The target is the ATP synthase F1 complex delta/epsilon subunit N-terminal domain-containing protein from the PVC group.

Target sequence: MKVLILNPKHVVFEGEAKNVFLPGDMAEFELMDYHVPIVSLLRPGKVIINWDKVIPIKKGMVKFDNNECVILVEE

Starting minibinder: MSKLLKLILSFLADVLAALFEQNGEDDVDVYVELDTDEDGDRVISIYDEETDEELASVDADGKKKIFNKKPIPESEPIDVVFDFMAKVLQ

The two are predicted to dock like this:
Amino acid sequence: MKVLILNPKHVVFEGEAKNVFLPGDMAEFELMDYHVPIVSLLRPGKVIINWDKVIPIKKGMVKFDNNECVILVEE
Amino acid sequence: MSKLLKLILSFLADVLAALFEQNGEDDVDVYVELDTDEDGDRVISIYDEETDEELASVDADGKKKIFNKKPIPESEPIDVVFDFMAKVLQ
């Protein structure tokens, strides 16, 4: 899946990923290729890309659609 | 307008539309633009995509103006989106 992570000022991450782990409103959840469309808010926590790259966040939101993951965060 | 700003505004519009649907508002599509208020200060304005009516605006201080209460419910998720709109202006 294609992943784009932004903050209000710049691109934080852009690339392909097999997995993105997200701190969702109710529980932590995982996005992978061909996940159903979703829009969710993100709590303070960590965005983890490919079980490896870690991006700490204060809050954010995610939209997944058409195998594209776009995340807007406040770090 | 920069490519990054266009992406962020388009993303915020898509998130708003999804939150409206989750809050029981059927298929309210919106677009989001950088505008100027009557005092010359920058704002981010939310428009109904079908009618082109301005629904709301947010300034850099997070001050909201609601022009039509019916399509914009008050909820914590929507307030988070408005906060990000204000941060885009800062």
């Amino acid at each position: 899946m294609k992943v784009l992570i932004l903050n209000p000022k710049h691109v934080v991450f852009e690339g392909e990923a097999k997995n993105v782990f997200l701190p969702g409103d109710m529980a932590e959840f995982e996005l992978m290729d061909y996940h159903v469309p979703i829009v969710s808010l993100l709590r303070p926590g960590k965005v983890i890309i490919n079980w490896d790259k870690v991006i700490p966040i204060k809050k954010g939101m995610v939209k997944f659609d058409n195998n594209e993951c776009v995340i807007l965060v406040e770090e | 307008m920069s490519k990054l700003l266009k992406l962020i505004l388009s993303f915020l519009a898509d998130v708003l539309a999804a939150l409206f649907e989750q809050n029981g508002e059927d298929d309210v599509d919106v677009y989001v633009e950088l505008d100027t208020d009557e005092d010359g200060d920058r704002v981010i304005s939310i428009y109904d995509e079908e009618t082109d009516e301005e629904l709301a605006s947010v300034d850099a201080d997070g001050k909201k103006k609601i022009f039509n209460k019916k399509p914009i419910p008050e909820s914590e998720p929507i307030d988070v989106v408005f906060d990000f709109m204000a941060k885009v202006l800062q």

All structures and binding effects here are computed predictions, not measurements.

## Variant 1

Is P77I+V81G predicted to hold the target more firmly than the baseline, for now the starting design?

Result: No, much less firmly. In the binder's second helix, I77 extends proline's contact with target L41 to V39, S40 and M61, while G81 all but loses valine's contact with M61. Glycine removes nonpolar surface and tends to loosen helices, which may outweigh the added packing, though neither mutation is tested alone.

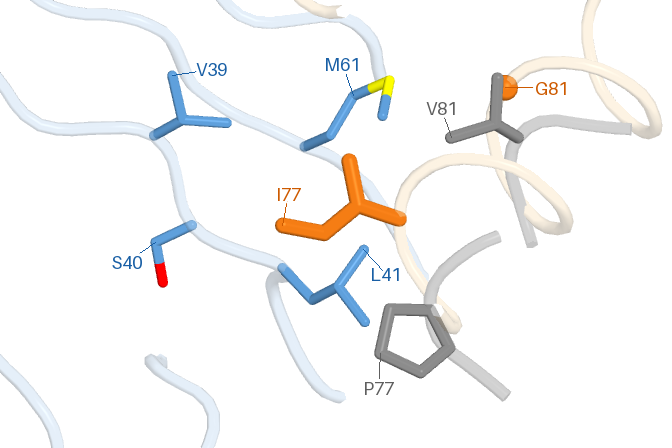
P77I+V81G beside target V39, S40, L41 and M61, with old side chains gray, new ones orange and target residues blue. The close-ups each come from a single predicted structure, whose polar contacts are dashed; only those that persist from model to model count as bonds in the text.

## Variant 2

Does V81A+F84R leave predicted binding better or worse than the baseline?

Result: Worse. Binder F84 lies against target P8, K59 through M61, and L72 through E74. Arginine trades that broad contact for a salt bridge to target E74, and A81 only grazes target M61. The charge pair seems a poor substitute for the packing lost at the two positions.

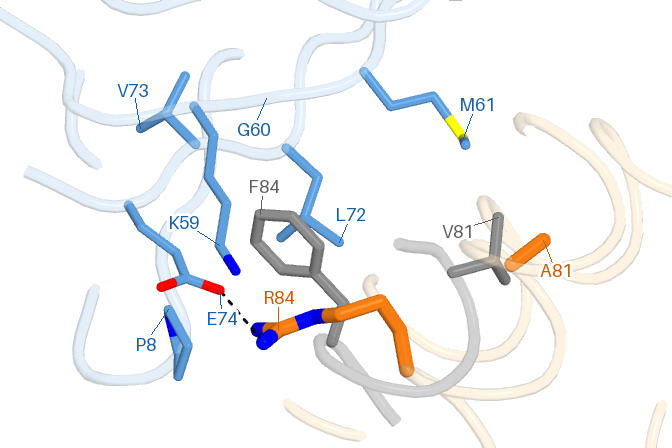
V81A+F84R with target P8, M61, L72 and E74.

## Variant 3

Is L12K modelled as affinity-enhancing, affinity-reducing or affinity-neutral?

Result: Strongly affinity-reducing. L12, in the binder's first helix, rests on target M61 and L72. With lysine there, the model finds no reliable bound arrangement, probably because a charge is costly to bury against these greasy side chains.

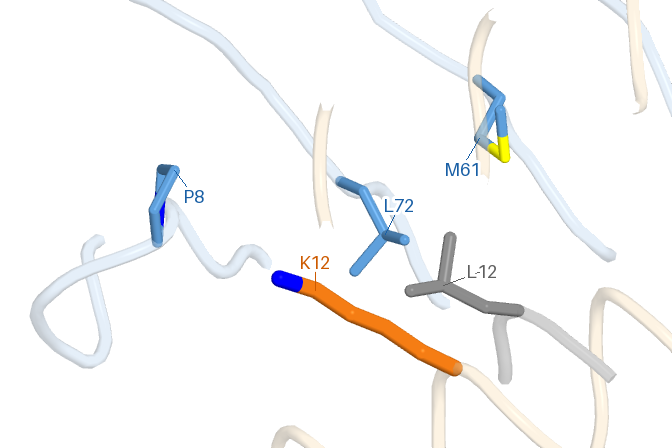
L12K with target P8, M61 and L72.

## Variant 4

What does F11N do to predicted affinity?

Result: Leaves it about unchanged, so the baseline keeps F11. That first-helix ring covers target M61, V62, K63, V70 and L72, whereas the small, polar asparagine touches L6 and V70. New contacts from binder L7 to target L4, and binder V15 to target L72, may compensate.

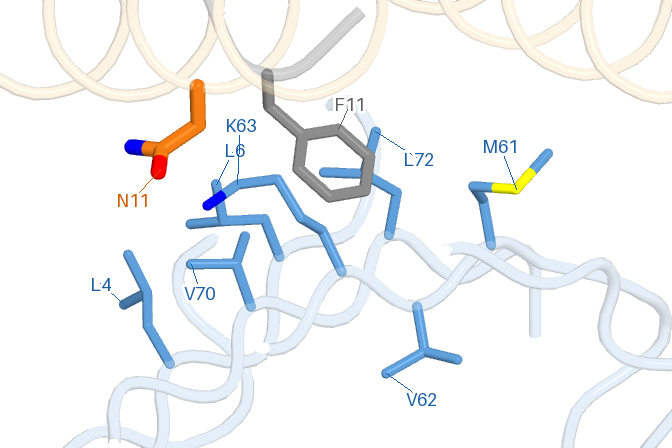
F11N with target L6, M61, K63, V70 and L72.

## Variant 5

How does F11I affect the computed favourability of binding?

Result: It goes down. Isoleucine keeps target V70 and L72 but misses M61 through K63, and binder F84 slips off target K59 and G60. Asparagine also gives up the ring's reach without a penalty, so lost contacts alone do not explain this. Being hydrophobic is evidently not enough at position 11.

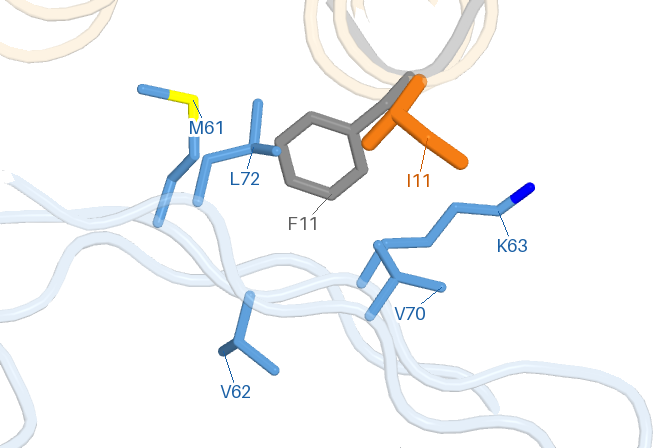
F11I with target M61, V62, K63, V70 and L72.

## Variant 6

Would L7M+L12K be expected to bind more weakly than the baseline, or more strongly?

Result: Far more weakly, most likely. Binder L7 only brushes target L4, while binder L12 sits on target M61 and L72. No convincing complex emerges after the change. L12K does this by itself, so all we learn of methionine is that it offers no rescue.

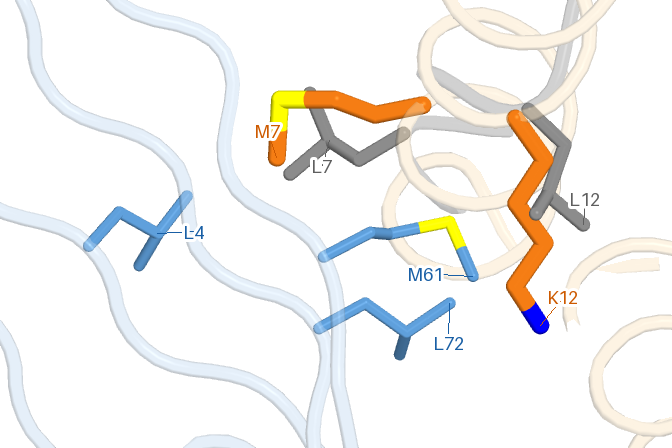
L7M+L12K laid onto the baseline's pose, with target L4, M61 and L72.

## Variant 7

Is the target modelled as more firmly bound with A18N+F84H?

Result: No, much less firmly. Binder N18 touches target V39 as alanine does. Binder H84 retains target K59, M61 and L72 but loses P8, G60, V73 and E74. A smaller, more polar ring plausibly suits this patch poorly, although placing asparagine against a valine could also contribute.

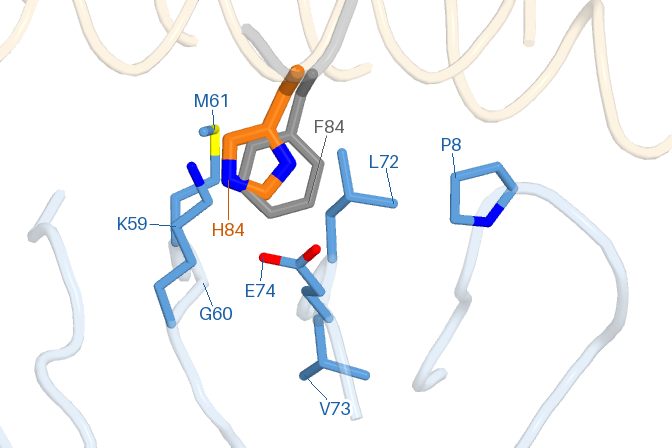
F84H with target P8, K59, M61, L72 and E74.

## Variant 8

Is predicted binding better or worse with I8D+D14W?

Result: Far worse. In the baseline, binder I8 leans on target P8 and binder D14 forms a salt bridge with target K63. The variant cannot be placed on the target with confidence. It puts a charge at a nonpolar contact and a bulky ring in place of a charge pair, and either could be responsible.

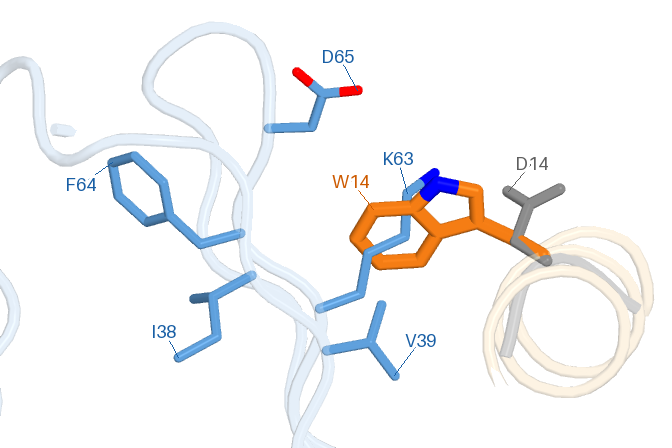
D14W laid onto the baseline's pose, with target V39, K63 and D65.

## Variant 9

How does the model class D83H: affinity-enhancing, affinity-reducing or affinity-neutral?

Result: Affinity-enhancing, and D83H joins the baseline. The second-helix aspartate forms a salt bridge with target K59. Histidine instead lies against K59 and hydrogen-bonds to target E74, so the likely advantage is a side chain that suits both the basic and the acidic neighbour. Binder I8 also gains target L72, and binder E76 reaches target L41.

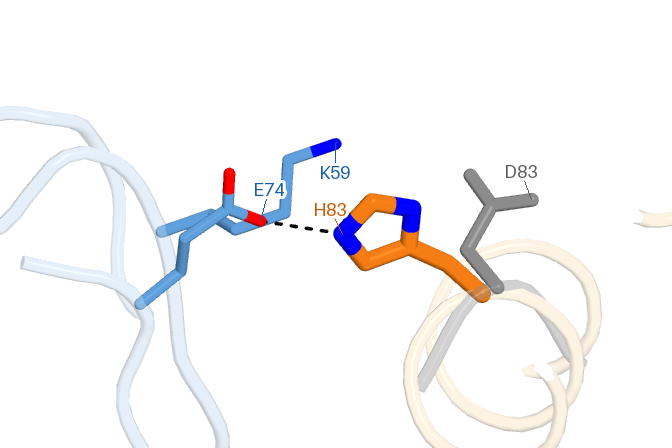
D83H with target K59 and E74.

## Variant 10

What does F11D do to computed affinity?

Result: Lowers it. Like asparagine, aspartate exchanges the ring's broad coverage for target L6 and V70, and binder I8 comes away from target P8 and L72. Since the similarly shaped asparagine is tolerated, albeit on the earlier baseline, a charge against nonpolar residues is a plausible cause.

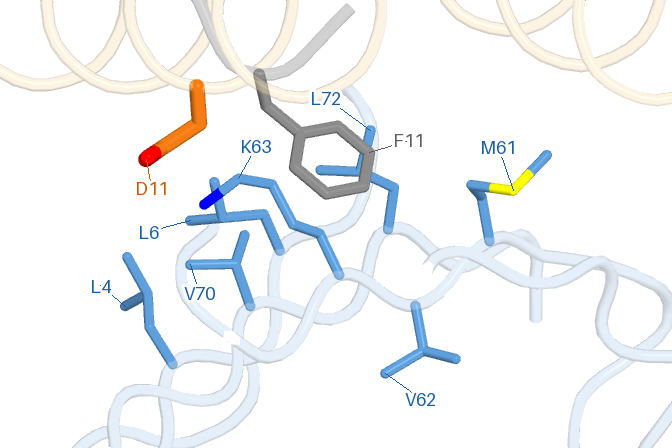
F11D with target L6, M61, K63, V70 and L72.

## Variant 11

How does the predicted favourability of binding respond to D14V+P77L?

Result: It drops sharply. In the baseline, binder D14 touches target K63 and binder P77 touches target L41, but the variant yields no trustworthy complex. Valine is a mediocre helix former and leucine is bulkier than proline, yet without new contacts to inspect, the cause stays open.

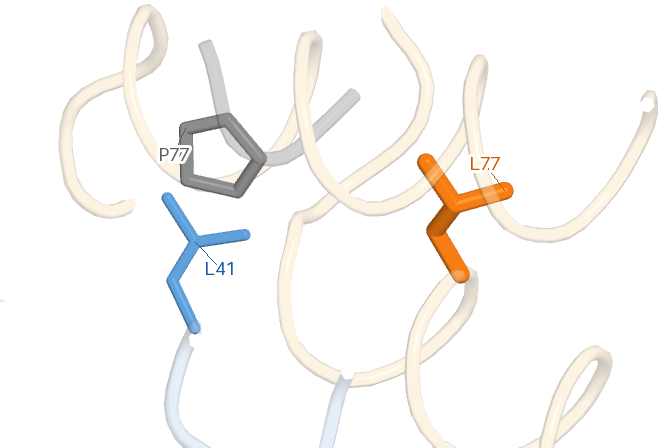
P77L laid onto the baseline's pose, with target L41.

## Variant 12

Should L7R+D59N bind more weakly or more strongly, according to the model?

Result: More strongly, and both mutations enter the baseline. Binder L7 hardly reaches target L4 and L6, whereas the long arginine lies on L4 and forms a salt bridge with target E14. Binder position 59, in a strand, makes no lasting target contact before or after. The arginine is the likelier source of the gain, but it is not tested alone.

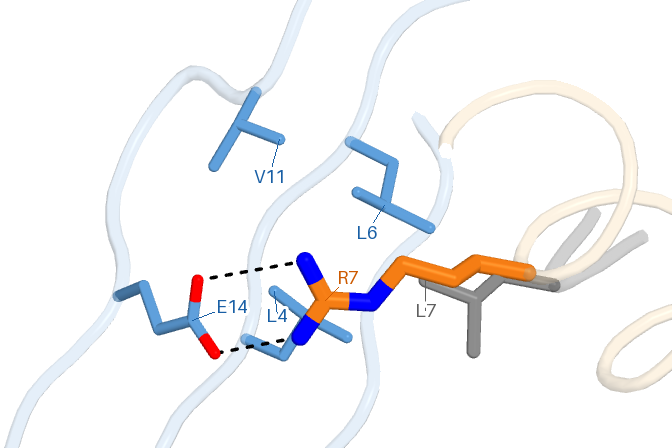
L7R with target L4, L6, V11 and E14.

## Variant 13

Does V80W give a firmer predicted hold on the target?

Result: No, a much looser one. Binder V80 sits on target L41 and M61. Tryptophan adds target K59, G60 and L72 and a hydrogen bond to E74, but binder I8 loses target L6 and P8, and binder L4 loses target K9. The large ring may gain its contacts by displacing the first helix.

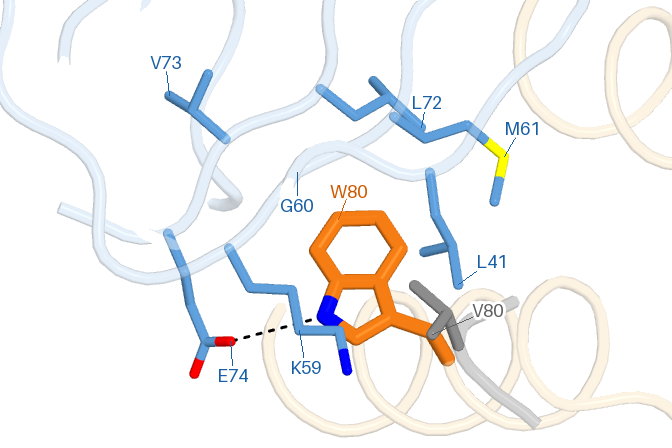
V80W with target L41, K59, M61, L72 and E74.

## Variant 14

Does F11M+V80L make modelled binding better or worse?

Result: Far worse. Binder M11 covers much of the ring's site, dropping target K63 and adding I71. Binder L80 keeps target L41 and M61 and adds K59. Meanwhile the salt bridge from binder R7 moves from target E14 to E68, suggesting a shifted fit that this pair alone cannot pin on either mutation.

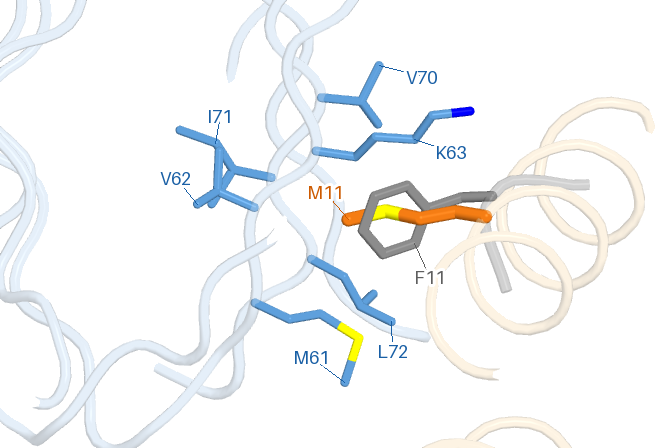
F11M with target M61, K63, V70, I71 and L72.

## Variant 15

Is F82L predicted to enhance affinity, reduce it or leave it alone?

Result: Reduce it. Neither side chain at this second-helix position touches the target consistently, yet its neighbours suffer: binder V81 loses target M61, and binder H83 no longer lies against target K59. The phenylalanine may support the helix through packing within the binder.

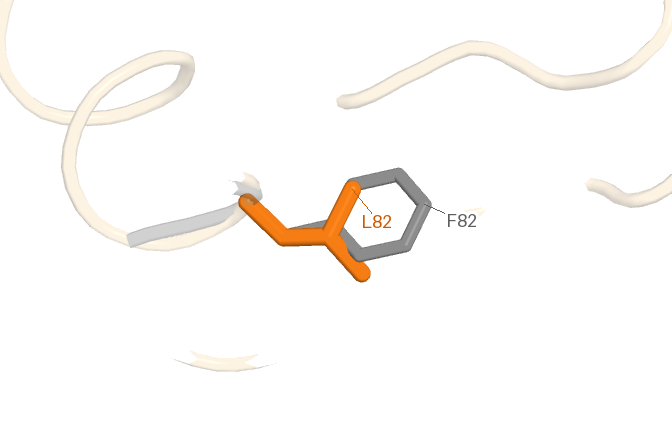
F82L, with no target residue close enough to be drawn.

## Variant 16

What happens to expected affinity with A18G+V88A?

Result: It falls. Binder A18 has only glancing contact with target V39 and K63, which glycine gives up. Shortening binder V88 to alanine nearly removes its contact with target P8. Thinner packing, a more flexible helix or both could account for the decline.

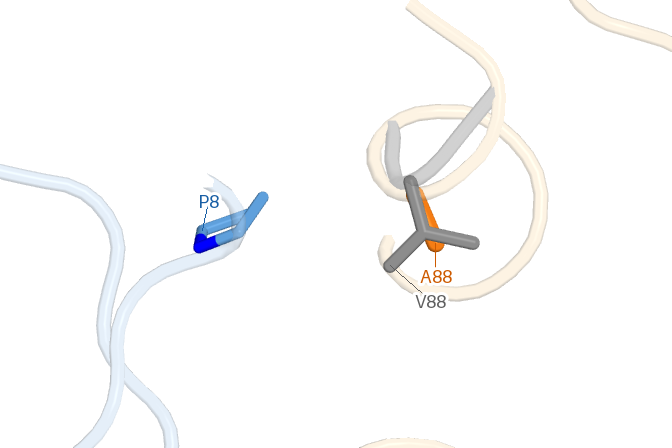
V88A with target P8.

## Variant 17

How does E50D+H83D affect the computed favourability of binding?

Result: It goes down steeply. Binder position 50, in a loop, has no regular target contact either way. Binder D83 regains its salt bridge to target K59, but replaces histidine's hydrogen bond to target E74 with a nearby like charge. Binder R7 also loses target E14. Repulsion at position 83 would agree with variant 9, though E50D may contribute.

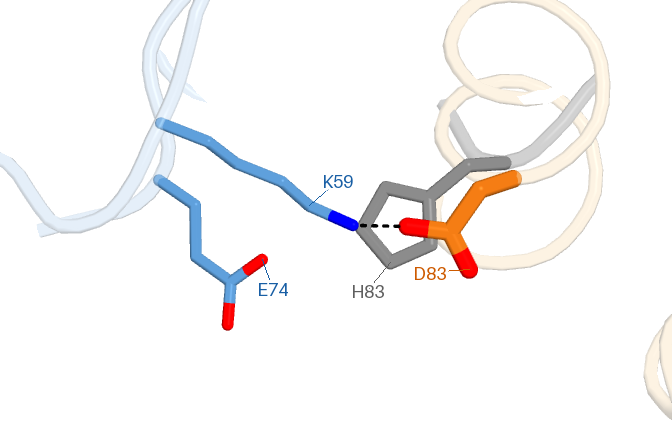
H83D with target K59 and E74.

## Variant 18

Would F11M alone be expected to bind more weakly or more strongly?

Result: Much more weakly, so this mutation suffices for a loss like that of variant 14. Methionine again drops target K63 and adds I71, and binder R7 again loses its salt bridge to target E14. Binder V15 also leaves target K63. Position 11 may influence how the whole first helix sits, but the contacts do not settle why methionine fares so poorly.

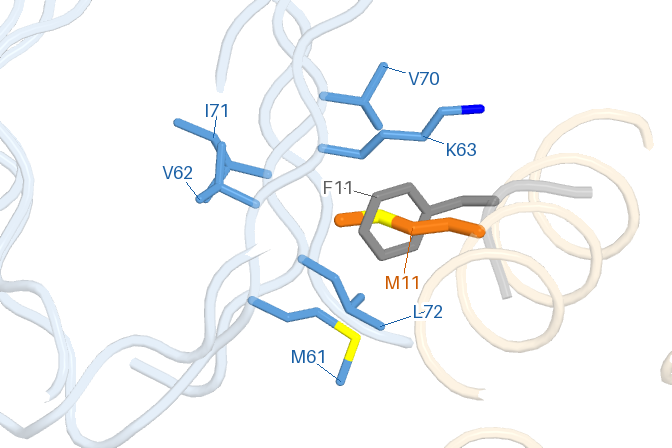
F11M with target M61, V62, K63, V70, I71 and L72.

## Variant 19

Is D14Q predicted to bind the target more firmly than the baseline?

Result: No, about as firmly, and D14 stays. Binder D14 now touches target K63 without a salt bridge, and glutamine keeps that contact. A negative charge appears unnecessary here.

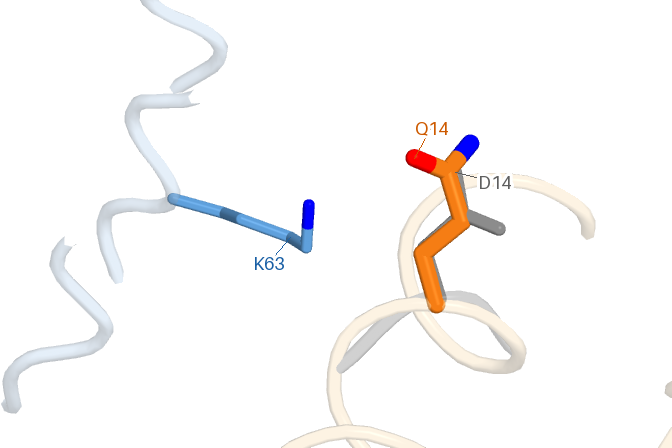
D14Q with target K63.

## What the predictions favor

The best design carries L7R+D59N+D83H. It has a confidently modelled interface and is predicted to bind far better than the starting design.

Final sequence: MSKLLKRILSFLADVLAALFEQNGEDDVDVYVELDTDEDGDRVISIYDEETDEELASVNADGKKKIFNKKPIPESEPIDVVFHFMAKVLQ

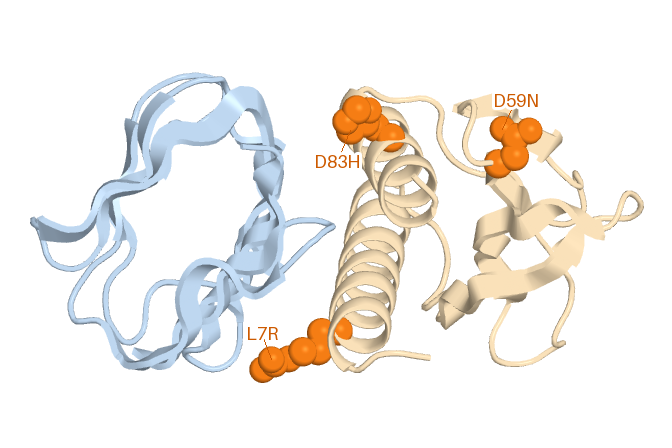
The whole final complex, with the target pale blue, the binder pale orange and the side chains that differ from the start as orange spheres.

The predictions favor two helices laid over the target's nonpolar surface around P8, L41, M61, V70 and L72. Binder I8, F11, L12 and V15 cover it from the first helix, and P77, V80, V81, F84 and V88 from the second. Position 12 should stay uncharged, as with leucine, and position 80 compact, as with valine. Phenylalanine at 84 and valine at 81 and 88 look worth keeping, although their replacements are tested only in pairs. At 11, phenylalanine does well and asparagine about equally, while isoleucine, aspartate and especially methionine fall short. Binder F82 seems to matter indirectly.

Around this patch, the model favors polar side chains matched to their neighbours: histidine at binder position 83 for target K59 and E74, and probably arginine at 7 for target E14. Binder position 14 accepts aspartate or glutamine beside target K63.

The things to avoid, on these predictions, are charges against the nonpolar patch, an acid beside target E74, probably glycine in the contacting helices, and extra bulk that wins local contacts while unsettling the rest of the interface.